# Designing a minibinder against a cupin domain-containing protein

The target is a cupin domain-containing protein from Absicoccus, and the sequence below may be one domain of it.

Target sequence: MEKEGIHEYFQVDVNQFLHNNSQTGKLMHQFTFHEDGHGGLVKKIRYDKGTIIPWHWHHCGHGFYVLEGTLETNQGSYKPGDFVWFDAKTKQWHGAGDKEDAVVLFVTDSPCDMNYL

Starting binder, 67 residues: MSRLDAARLYQRLIAGLTPEEAEARVASLPPDIVAIYAEIARAIVRENGGVPEPGSERLRRVLREPR

Folding the sequences together gives this model.
Amino acid sequence: MEKEGIHEYFQVDVNQFLHNNSQTGKLMHQFTFHEDGHGGLVKKIRYDKGTIIPWHWHHCGHGFYVLEGTLETNQGSYKPGDFVWFDAKTKQWHGAGDKEDAVVLFVTDSPCDMNYL
Amino acid sequence: MSRLDAARLYQRLIAGLTPEEAEARVASLPPDIVAIYAEIARAIVRENGGVPEPGSERLRRVLREPR
Repeated sequence: MEKEGIHEYFQVDVNQFLHNNSQTGKLMHQFTFHEDGHGGLVKKIRYDKGTIIPWHWHHCGHGFYVLEGTLETNQGSYKPGDFVWFDAKTKQWHGAGDKEDAVVLFVTDSPCDMNYL
Repeated sequence: MSRLDAARLYQRLIAGLTPEEAEARVASLPPDIVAIYAEIARAIVRENGGVPEPGSERLRRVLREPR
């Protein structure tokens, strides 16, 4: 039996890891799996329902792989198994809608920052 | 496509690495990170209906369109 499956590697309970998002005033659950000198960041994030990170941009290209719920963005909605990429310096908003939490993997191609409008 | 092949593909498609650079980088990654990159590459291939060409306009469209 082949032991592959993204769930084996995503068993981290992100609810144990809280960060205060200064723009929303809400705590966000996230855990960083990997950060290297080649610019790769791999993070698991839970957006509580109703949590939208407002318009911002990053110097890095980055993407979301949806694990649970629906990721809402300025360019559409993404469901479990979908992957969406945003180029560096692309203005965006994203998060969870009012129906359910969204759980994603967040990946980058270079060191990541945060720049609100 | 094997997990290693998929993870190497991720490096070529997202990080813009050559095949040789992608092989070297994946060899240095923890197994759980290899698995994550592999799963994402498989999603990209599924969305594109085949392996896309790195840097192509078709790849950019696949990465950005809703499902």

The structures and effects described here all come from computational prediction, not measurement, and real binding may differ.

## E39Y

This edit sits on the binder's third helix, where the parent's Glu39 only grazes the target's Tyr65. The mutant swaps a charged, flexible side chain for a bulky aromatic one.

It seems that E39Y, when placed in the parent, is strongly unfavorable to predicted binding. The model no longer settles on a confident placement for the binder, so there are no new contacts to read. A likely reason is that the rigid ring is too bulky for this spot. The parent stays as it was.

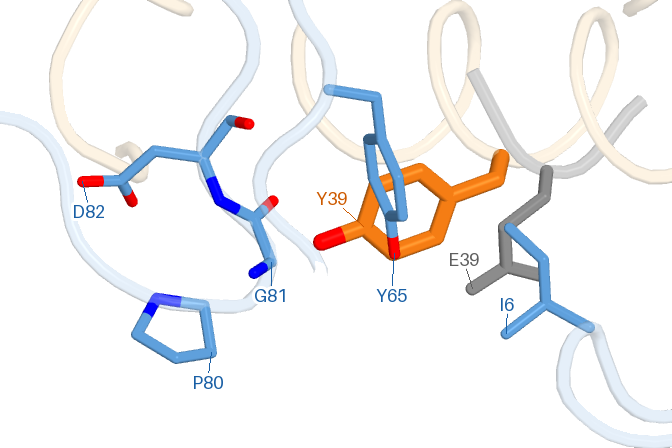
Close-up of E39Y laid onto the parent's pose, with the old side chain in gray, the new one in orange and target residues including Tyr65, Gly81 and Asp82 in blue. The close-ups each come from a single predicted structure, whose polar contacts are dashed; the text counts only contacts that most of the models share.

## I14Y + R46N + P66M

Three binder positions change together. In the parent, Ile14 on helix 1 rests against the target's Trp85, Arg46 on helix 3 uses its side chain to hydrogen-bond the backbone of the target's Gly81, and Pro66 in the C-terminal tail lightly touches Gln75 and Tyr78.

Of the two, the parent and the I14Y + R46N + P66M mutant, the better predicted binder is the parent, by a wide margin. The mutant has no reliable modelled interface. Asparagine is shorter than arginine and uncharged, so it may not reach Gly81, but the trial can't say which edit does the damage. The parent is unchanged.

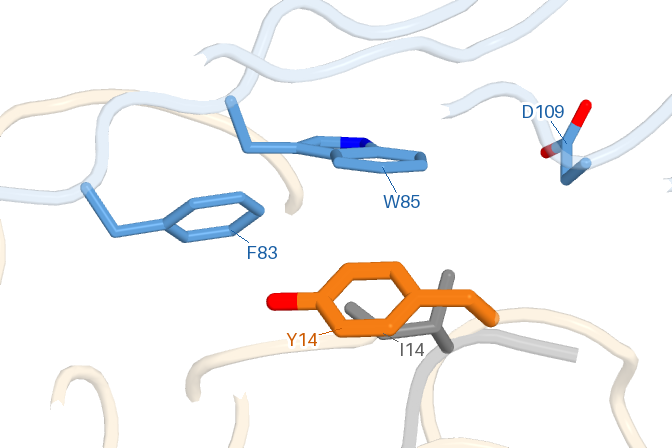
Close-up of I14Y, with the target's Phe83, Trp85 and Asp109 drawn.

## Y10L + I40V + R46K

Here the binder's Tyr10, on helix 1, makes only slight contact with the target's Val107 and Thr108. Ile40, on helix 3, is buried against Tyr65, Phe83 and Val107. Arg46 again holds the backbone of Gly81.

In silico, Y10L + I40V + R46K should lower affinity for the target, and by a lot. Confidence in the binder's placement is lost again. Valine is smaller than isoleucine and might fill the space beside Tyr65 and Phe83 less well, though the three edits can't be separated. None is kept.

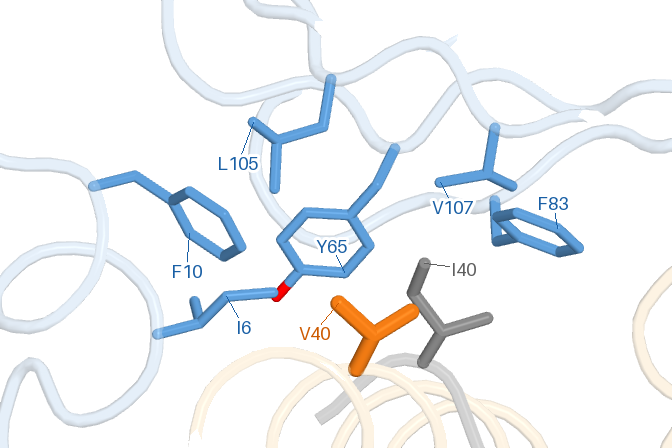
Close-up of I40V, with target residues including Tyr65, Phe83 and Val107 drawn.

## I33Y

Ile33 is on the binder's helix 3, facing the target's Phe33, His34 and Val42. The edit puts a larger side chain with a polar hydroxyl into that mostly greasy patch.

With I33Y, the binder appears to bind the target far less tightly in the prediction. No trustworthy arrangement of the two chains emerges. As a single edit, this points to position 33 itself, and the probable cause is that tyrosine is too large for the space isoleucine fills. The parent carries on unaltered.

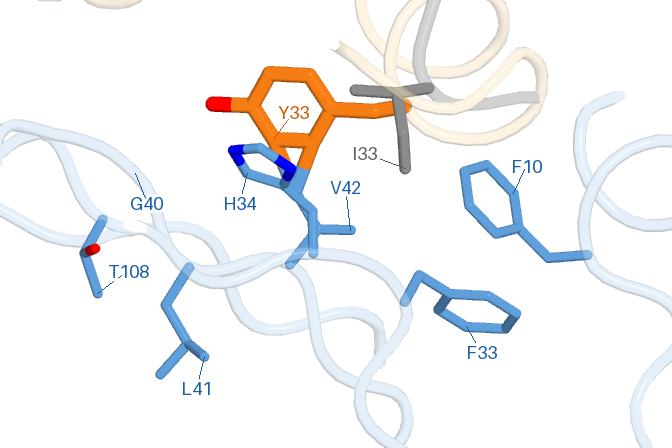
Close-up of I33Y, with target residues including Phe33, His34 and Val42 drawn.

## I14Y

This mutant tests the helix 1 edit alone. The parent's Ile14 packs against the target's Trp85.

It seems that I14Y, when placed in the parent, is unfavorable to predicted binding, a plain loss rather than a collapse. Tyr14 now packs on both Phe83 and Trp85, and the binder's Leu29 gains contact with His34. However, Leu63 loses its backbone-to-backbone hydrogen bond with Trp85, and the backbone of Arg64 loses its bond to Gln75. The larger ring probably gains its own contacts at the expense of its neighbors'. The parent stays in place.

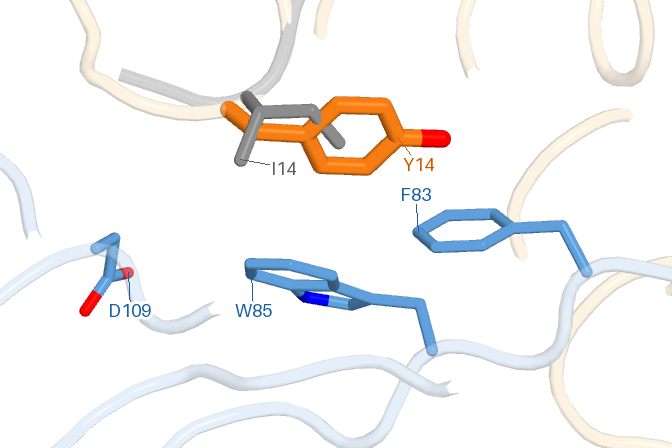
Close-up of I14Y as a single edit, beside the target's Phe83, Trp85 and Asp109.

## E65R

Glu65 lies in the binder's C-terminal tail, just past helix 4, and barely meets the target's Tyr78. The edit reverses its charge.

Of the two, the parent and the E65R mutant, the better predicted binder is the mutant, by a clear step. The backbone of Arg65 now hydrogen-bonds to Tyr78, and nearby Arg67 gains a backbone-to-backbone bond with Gln75. These contacts belong to the backbone, so they don't explain why an arginine side chain helps. E65R is carried forward into the new parent.

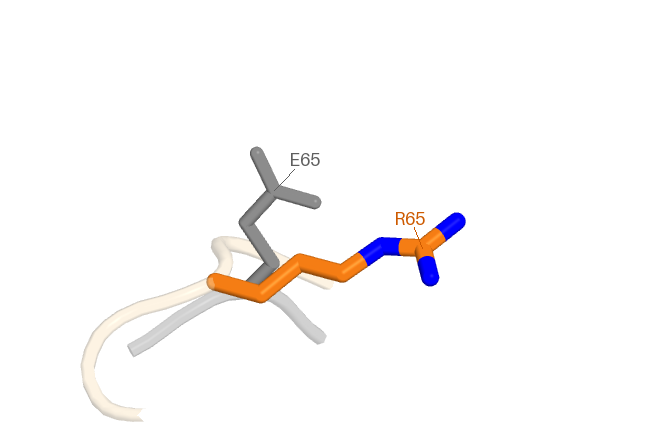
Close-up of E65R, where no target residue is close enough to be drawn.

## I14V + I33L + I36M

All three edits exchange one hydrophobic side chain for another. In the parent, Ile14 packs on the target's Trp85, Ile33 on Phe33, His34 and Val42, and Ile36 on Phe10, Phe33, Val42 and Leu105.

In silico, I14V + I33L + I36M should lower affinity for the target substantially. The interface can no longer be modelled with confidence. Hydrophobicity is largely preserved, so the likelier problem is side-chain shape and size, but blame can't be assigned to one position. The edits are dropped.

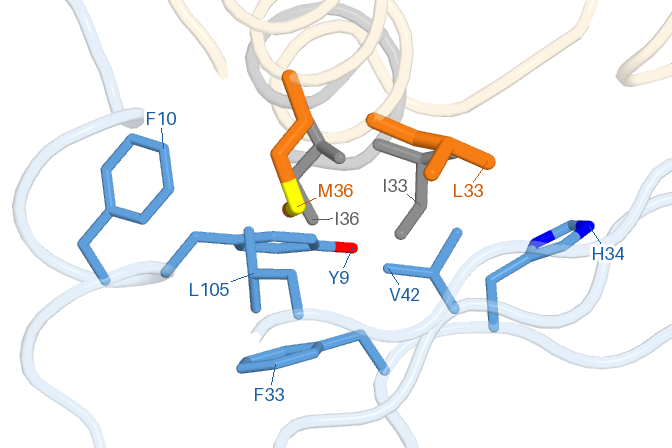
Close-up of I36M and I33L, with target residues including Phe10, Phe33, Val42 and Leu105 drawn.

## E47R

Glu47 is on the binder's helix 3 and has no steady contact with the target in this parent. The edit replaces a negative charge with a positive one.

With E47R, the binder appears to bind the target much less tightly in the prediction, and its placement becomes uncertain. The target's Asp82 is nearby, so simple charge reasoning would have favored arginine. The contacts don't explain this result. Glu47 remains in the parent.

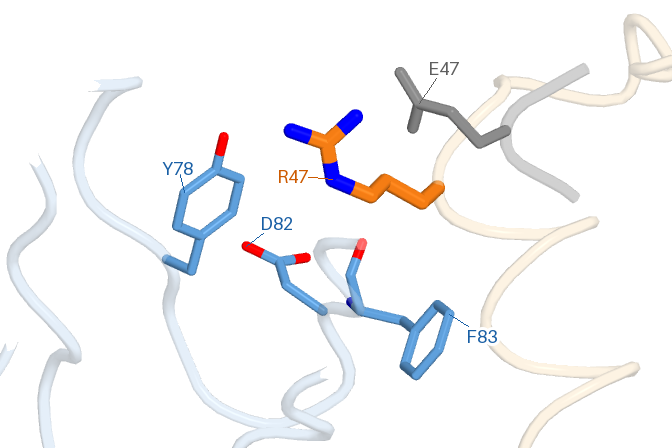
Close-up of E47R, with the target's Tyr78, Asp82 and Phe83 drawn.

## L63W

Leu63, on the binder's helix 4, packs on the target's Phe83 and Trp85 and also shares a backbone-to-backbone hydrogen bond with Trp85.

It seems that L63W, when placed in the parent, is highly unfavorable to predicted binding. Trp63 still packs on Phe83 and Trp85, but its backbone bond is gone and the whole binder shifts. Glu47 moves in to touch Phe83 and bond with its backbone, which also puts it near the like-charged Asp82. The tail's backbone bonds from Arg64, Arg65 and Arg67 to Gln75 and Tyr78 disappear. Tryptophan is probably too big to fit without pushing the binder out of register. The parent is retained.

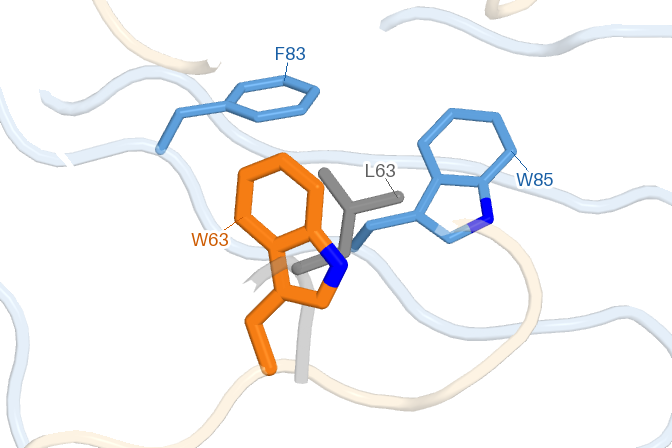
Close-up of L63W against the target's Phe83 and Trp85.

## I36L + Y37H + L63F

Ile36 and Tyr37 are neighbors on the binder's helix 3. The first packs on the target's Phe10, Phe33, Val42 and Leu105, the second on Val42. Leu63 has the Phe83 and Trp85 contacts described above.

Of the two, the parent and the I36L + Y37H + L63F mutant, the better predicted binder is the parent, and the gap is large. No confident complex is predicted. Histidine is smaller and more polar than tyrosine, so it may cover Val42 less well, but the trial doesn't isolate that effect. The parent doesn't change.

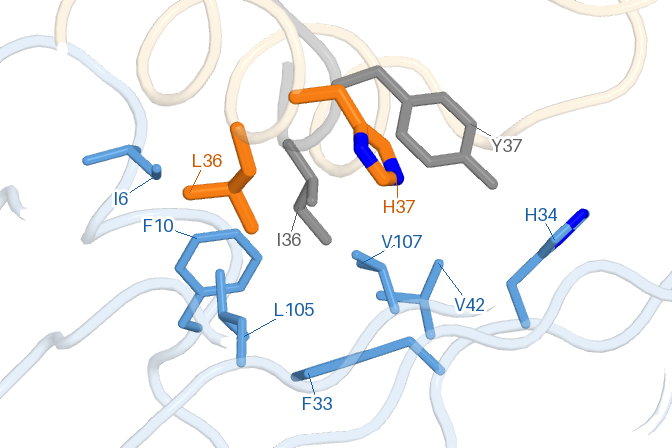
Close-up of I36L and Y37H laid onto the parent's pose, with target residues including Phe10, Phe33, Val42 and Leu105 drawn.

## A15R + P30S + E47R

Ala15, on the binder's helix 1, and Glu47, on helix 3, have no steady target contact in the parent. Pro30, in a loop, just brushes His34.

In silico, A15R + P30S + E47R should raise affinity for the target, a clear improvement. Arg15 forms a salt bridge with the target's Asp36, hydrogen-bonds the backbones of His38 and Asp109, and packs on Asp109. Ser30 has no steady contact, and Arg47 scarcely reaches Asp82. In the tail, Arg65 and Arg67 give up their earlier contacts with Tyr78 and Gln75, while Arg64's backbone bonds to Tyr78 and Pro66 packs on Gly76 and Tyr78.

Arg15's positive charge suits Asp36 and is the most visible gain, but this trial alone can't credit it. All three edits join the parent, alongside E65R.

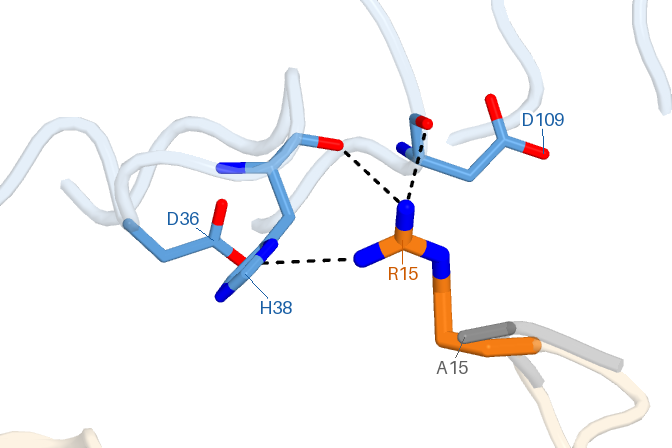
Close-up of A15R, with the target's Asp36, His38 and Asp109 drawn.

## R15F

This edit replaces the parent's Arg15, with its salt bridge to the target's Asp36 and its bonds to the backbones of His38 and Asp109, with an uncharged aromatic residue.

With R15F, the binder appears to bind the target far less tightly in the prediction. Phe15 packs on Gly40 and Asp109 but has no charge or hydrogen-bonding group to offer. Elsewhere, Arg64 gains a salt bridge with Asp87, while Arg67 loses its backbone bond with Ser77 and its packing on Lys79. Losing the polar contacts of Arg15 is the likely cause. Arg15 stays.

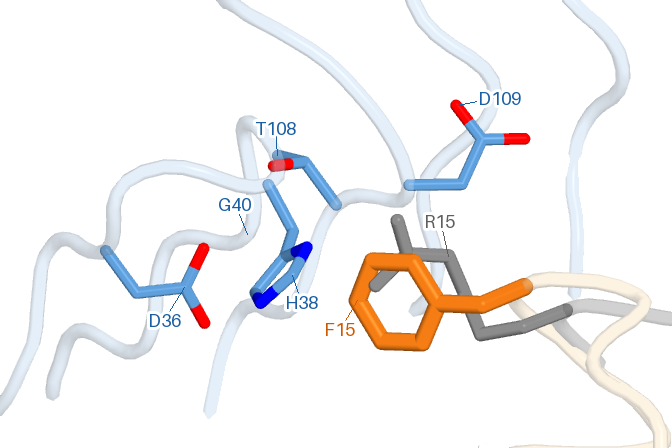
Close-up of R15F, with target residues including Asp36, His38 and Asp109 drawn.

## Y37L

The parent's Tyr37, on helix 3, hydrogen-bonds to the target's Asp36 and packs on Val42. Leucine keeps the greasy character but has no hydroxyl.

It seems that Y37L, when placed in the parent, is severely unfavorable to predicted binding. The binder adopts a different position, with Leu37 now against Val107. Leucine can't hydrogen-bond to Asp36 through its side chain, which may be part of why the original arrangement is lost. The edit is discarded.

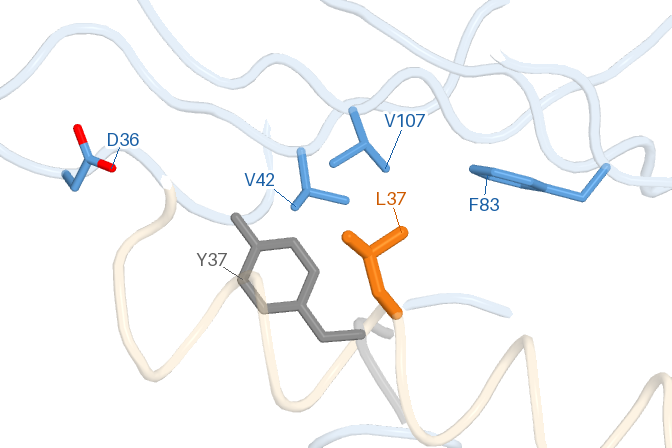
Close-up of Y37L, with the target's Asp36, Val42, Phe83 and Val107 drawn.

## R15Y + T18S + D32H

Arg15 has the Asp36, His38 and Asp109 contacts already described. Thr18, in a loop, has no steady contact, and Asp32, on helix 3, barely reaches the target's Tyr9.

Of the two, the parent and the R15Y + T18S + D32H mutant, the better predicted binder is the parent, by a large margin. Tyr15 bonds to the backbone of Thr108 and packs on Asp109, but the salt bridge is gone. His32 now packs on Tyr9, while Ser18 still touches nothing steadily. The lost charge pairing is a plausible reason, though the edits arrive together. The parent holds.

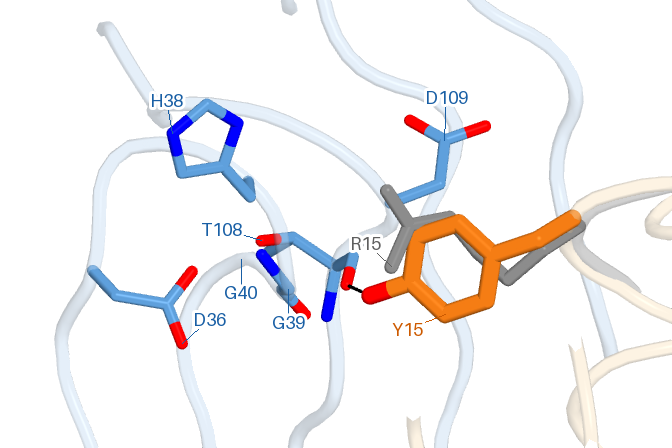
Close-up of R15Y from the triple mutant, with target residues including Asp36, His38, Thr108 and Asp109 drawn.

## R3Y + R25D + I33V

In the parent, Arg3 on helix 1 grazes the target's Ile6, Arg25 on helix 2 hydrogen-bonds to His38 and packs on it, and Ile33 packs on Phe33, His34 and Val42.

In silico, R3Y + R25D + I33V should lower affinity for the target sharply. Tyr3 packs on Tyr9, and Tyr10 gains contact with Val107. But Asp25 sits near the like-charged Asp36, Val33 no longer touches Val42, and several tail contacts vanish. Charge repulsion at position 25 is one likely contributor, not an isolated one. Nothing is carried over.

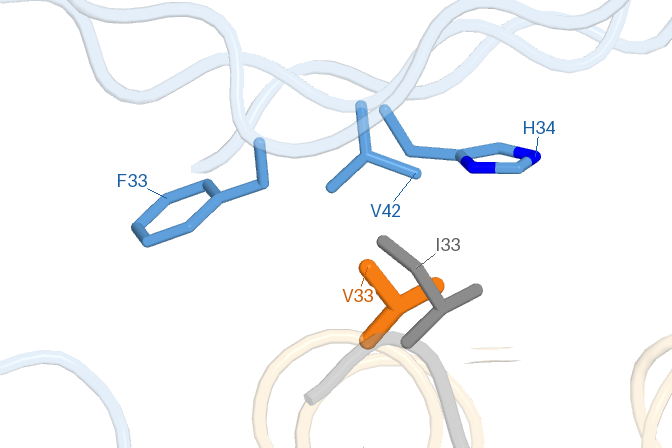
Close-up of I33V, with the target's Phe33, His34 and Val42 drawn.

## R15Y

This is the tyrosine edit without companions, again replacing the Arg15 that pairs with the target's Asp36 and bonds to the backbones of His38 and Asp109.

With R15Y, the binder appears to bind the target much less tightly in the prediction. Tyr15 makes a respectable set of contacts: hydrogen bonds to Asp36 and the backbone of Thr108, and packing on His38 and Asp109. Arg64 also packs on Gln75, while Arg67 loses its backbone bond with Ser77. Tyrosine is neutral, so a hydrogen bond to Asp36 probably doesn't make up for the lost salt bridge. Arg15 remains in the parent.

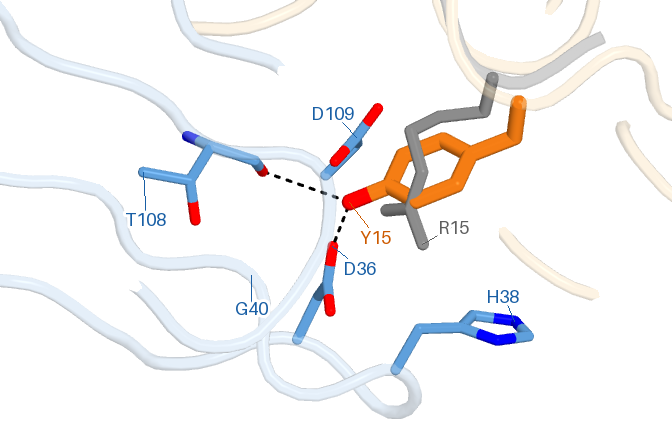
Close-up of R15Y as a single edit, with target residues including Asp36, His38, Thr108 and Asp109 drawn.

## The best design

The overall best is the parent carrying E65R, A15R, P30S and E47R, predicted to bind far better than the starting design.

Final binder sequence: MSRLDAARLYQRLIRGLTPEEAEARVASLSPDIVAIYAEIARAIVRRNGGVPEPGSERLRRVLRRPR

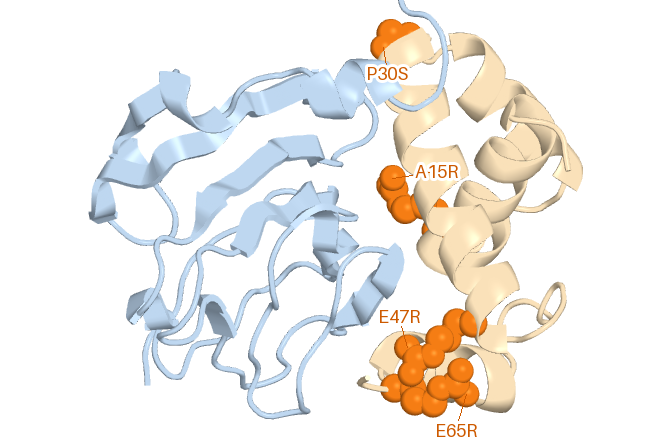
The whole final complex, with the target in pale blue, the binder in pale orange and the side chains that differ from the start as orange spheres.

## What this target wants from a binder

The predictions favor a close-fitting hydrophobic core on helix 3, with Ile33, Ile36 and Ile40 against the target's Phe33, Val42, Tyr65, Phe83, Leu105 and Val107. Ile14 and Leu63 extend it over Trp85. Tyrosine at 14 or 33 and tryptophan at 63 each lose on their own, so extra bulk is best avoided there. Subtler swaps at these positions also fail, but only in combinations, so their individual costs are unknown.

Around that core, the predictions favor matched polar groups. Arginine at 15 suits Asp36, and both phenylalanine and tyrosine do much worse there. Tyr37 both packs and hydrogen-bonds, and leucine doesn't replace it. Glu39 is better left alone than made tyrosine. Arg46 reaches the backbone of Gly81, and Arg25 reaches His38, but their replacements were tried only alongside other edits. In the tail, Arg67 pairs with Asp82.

Some points stay open. E65R helps without a clear side-chain reason. E47R hurts alone in one parent yet is part of a winning trio in the next, so its value seems to depend on context, and the contribution of P30S is unknown. The broad lesson is to keep the core snug, place positive charge by Asp36 and Asp82, and not assume that more contact means better predicted binding.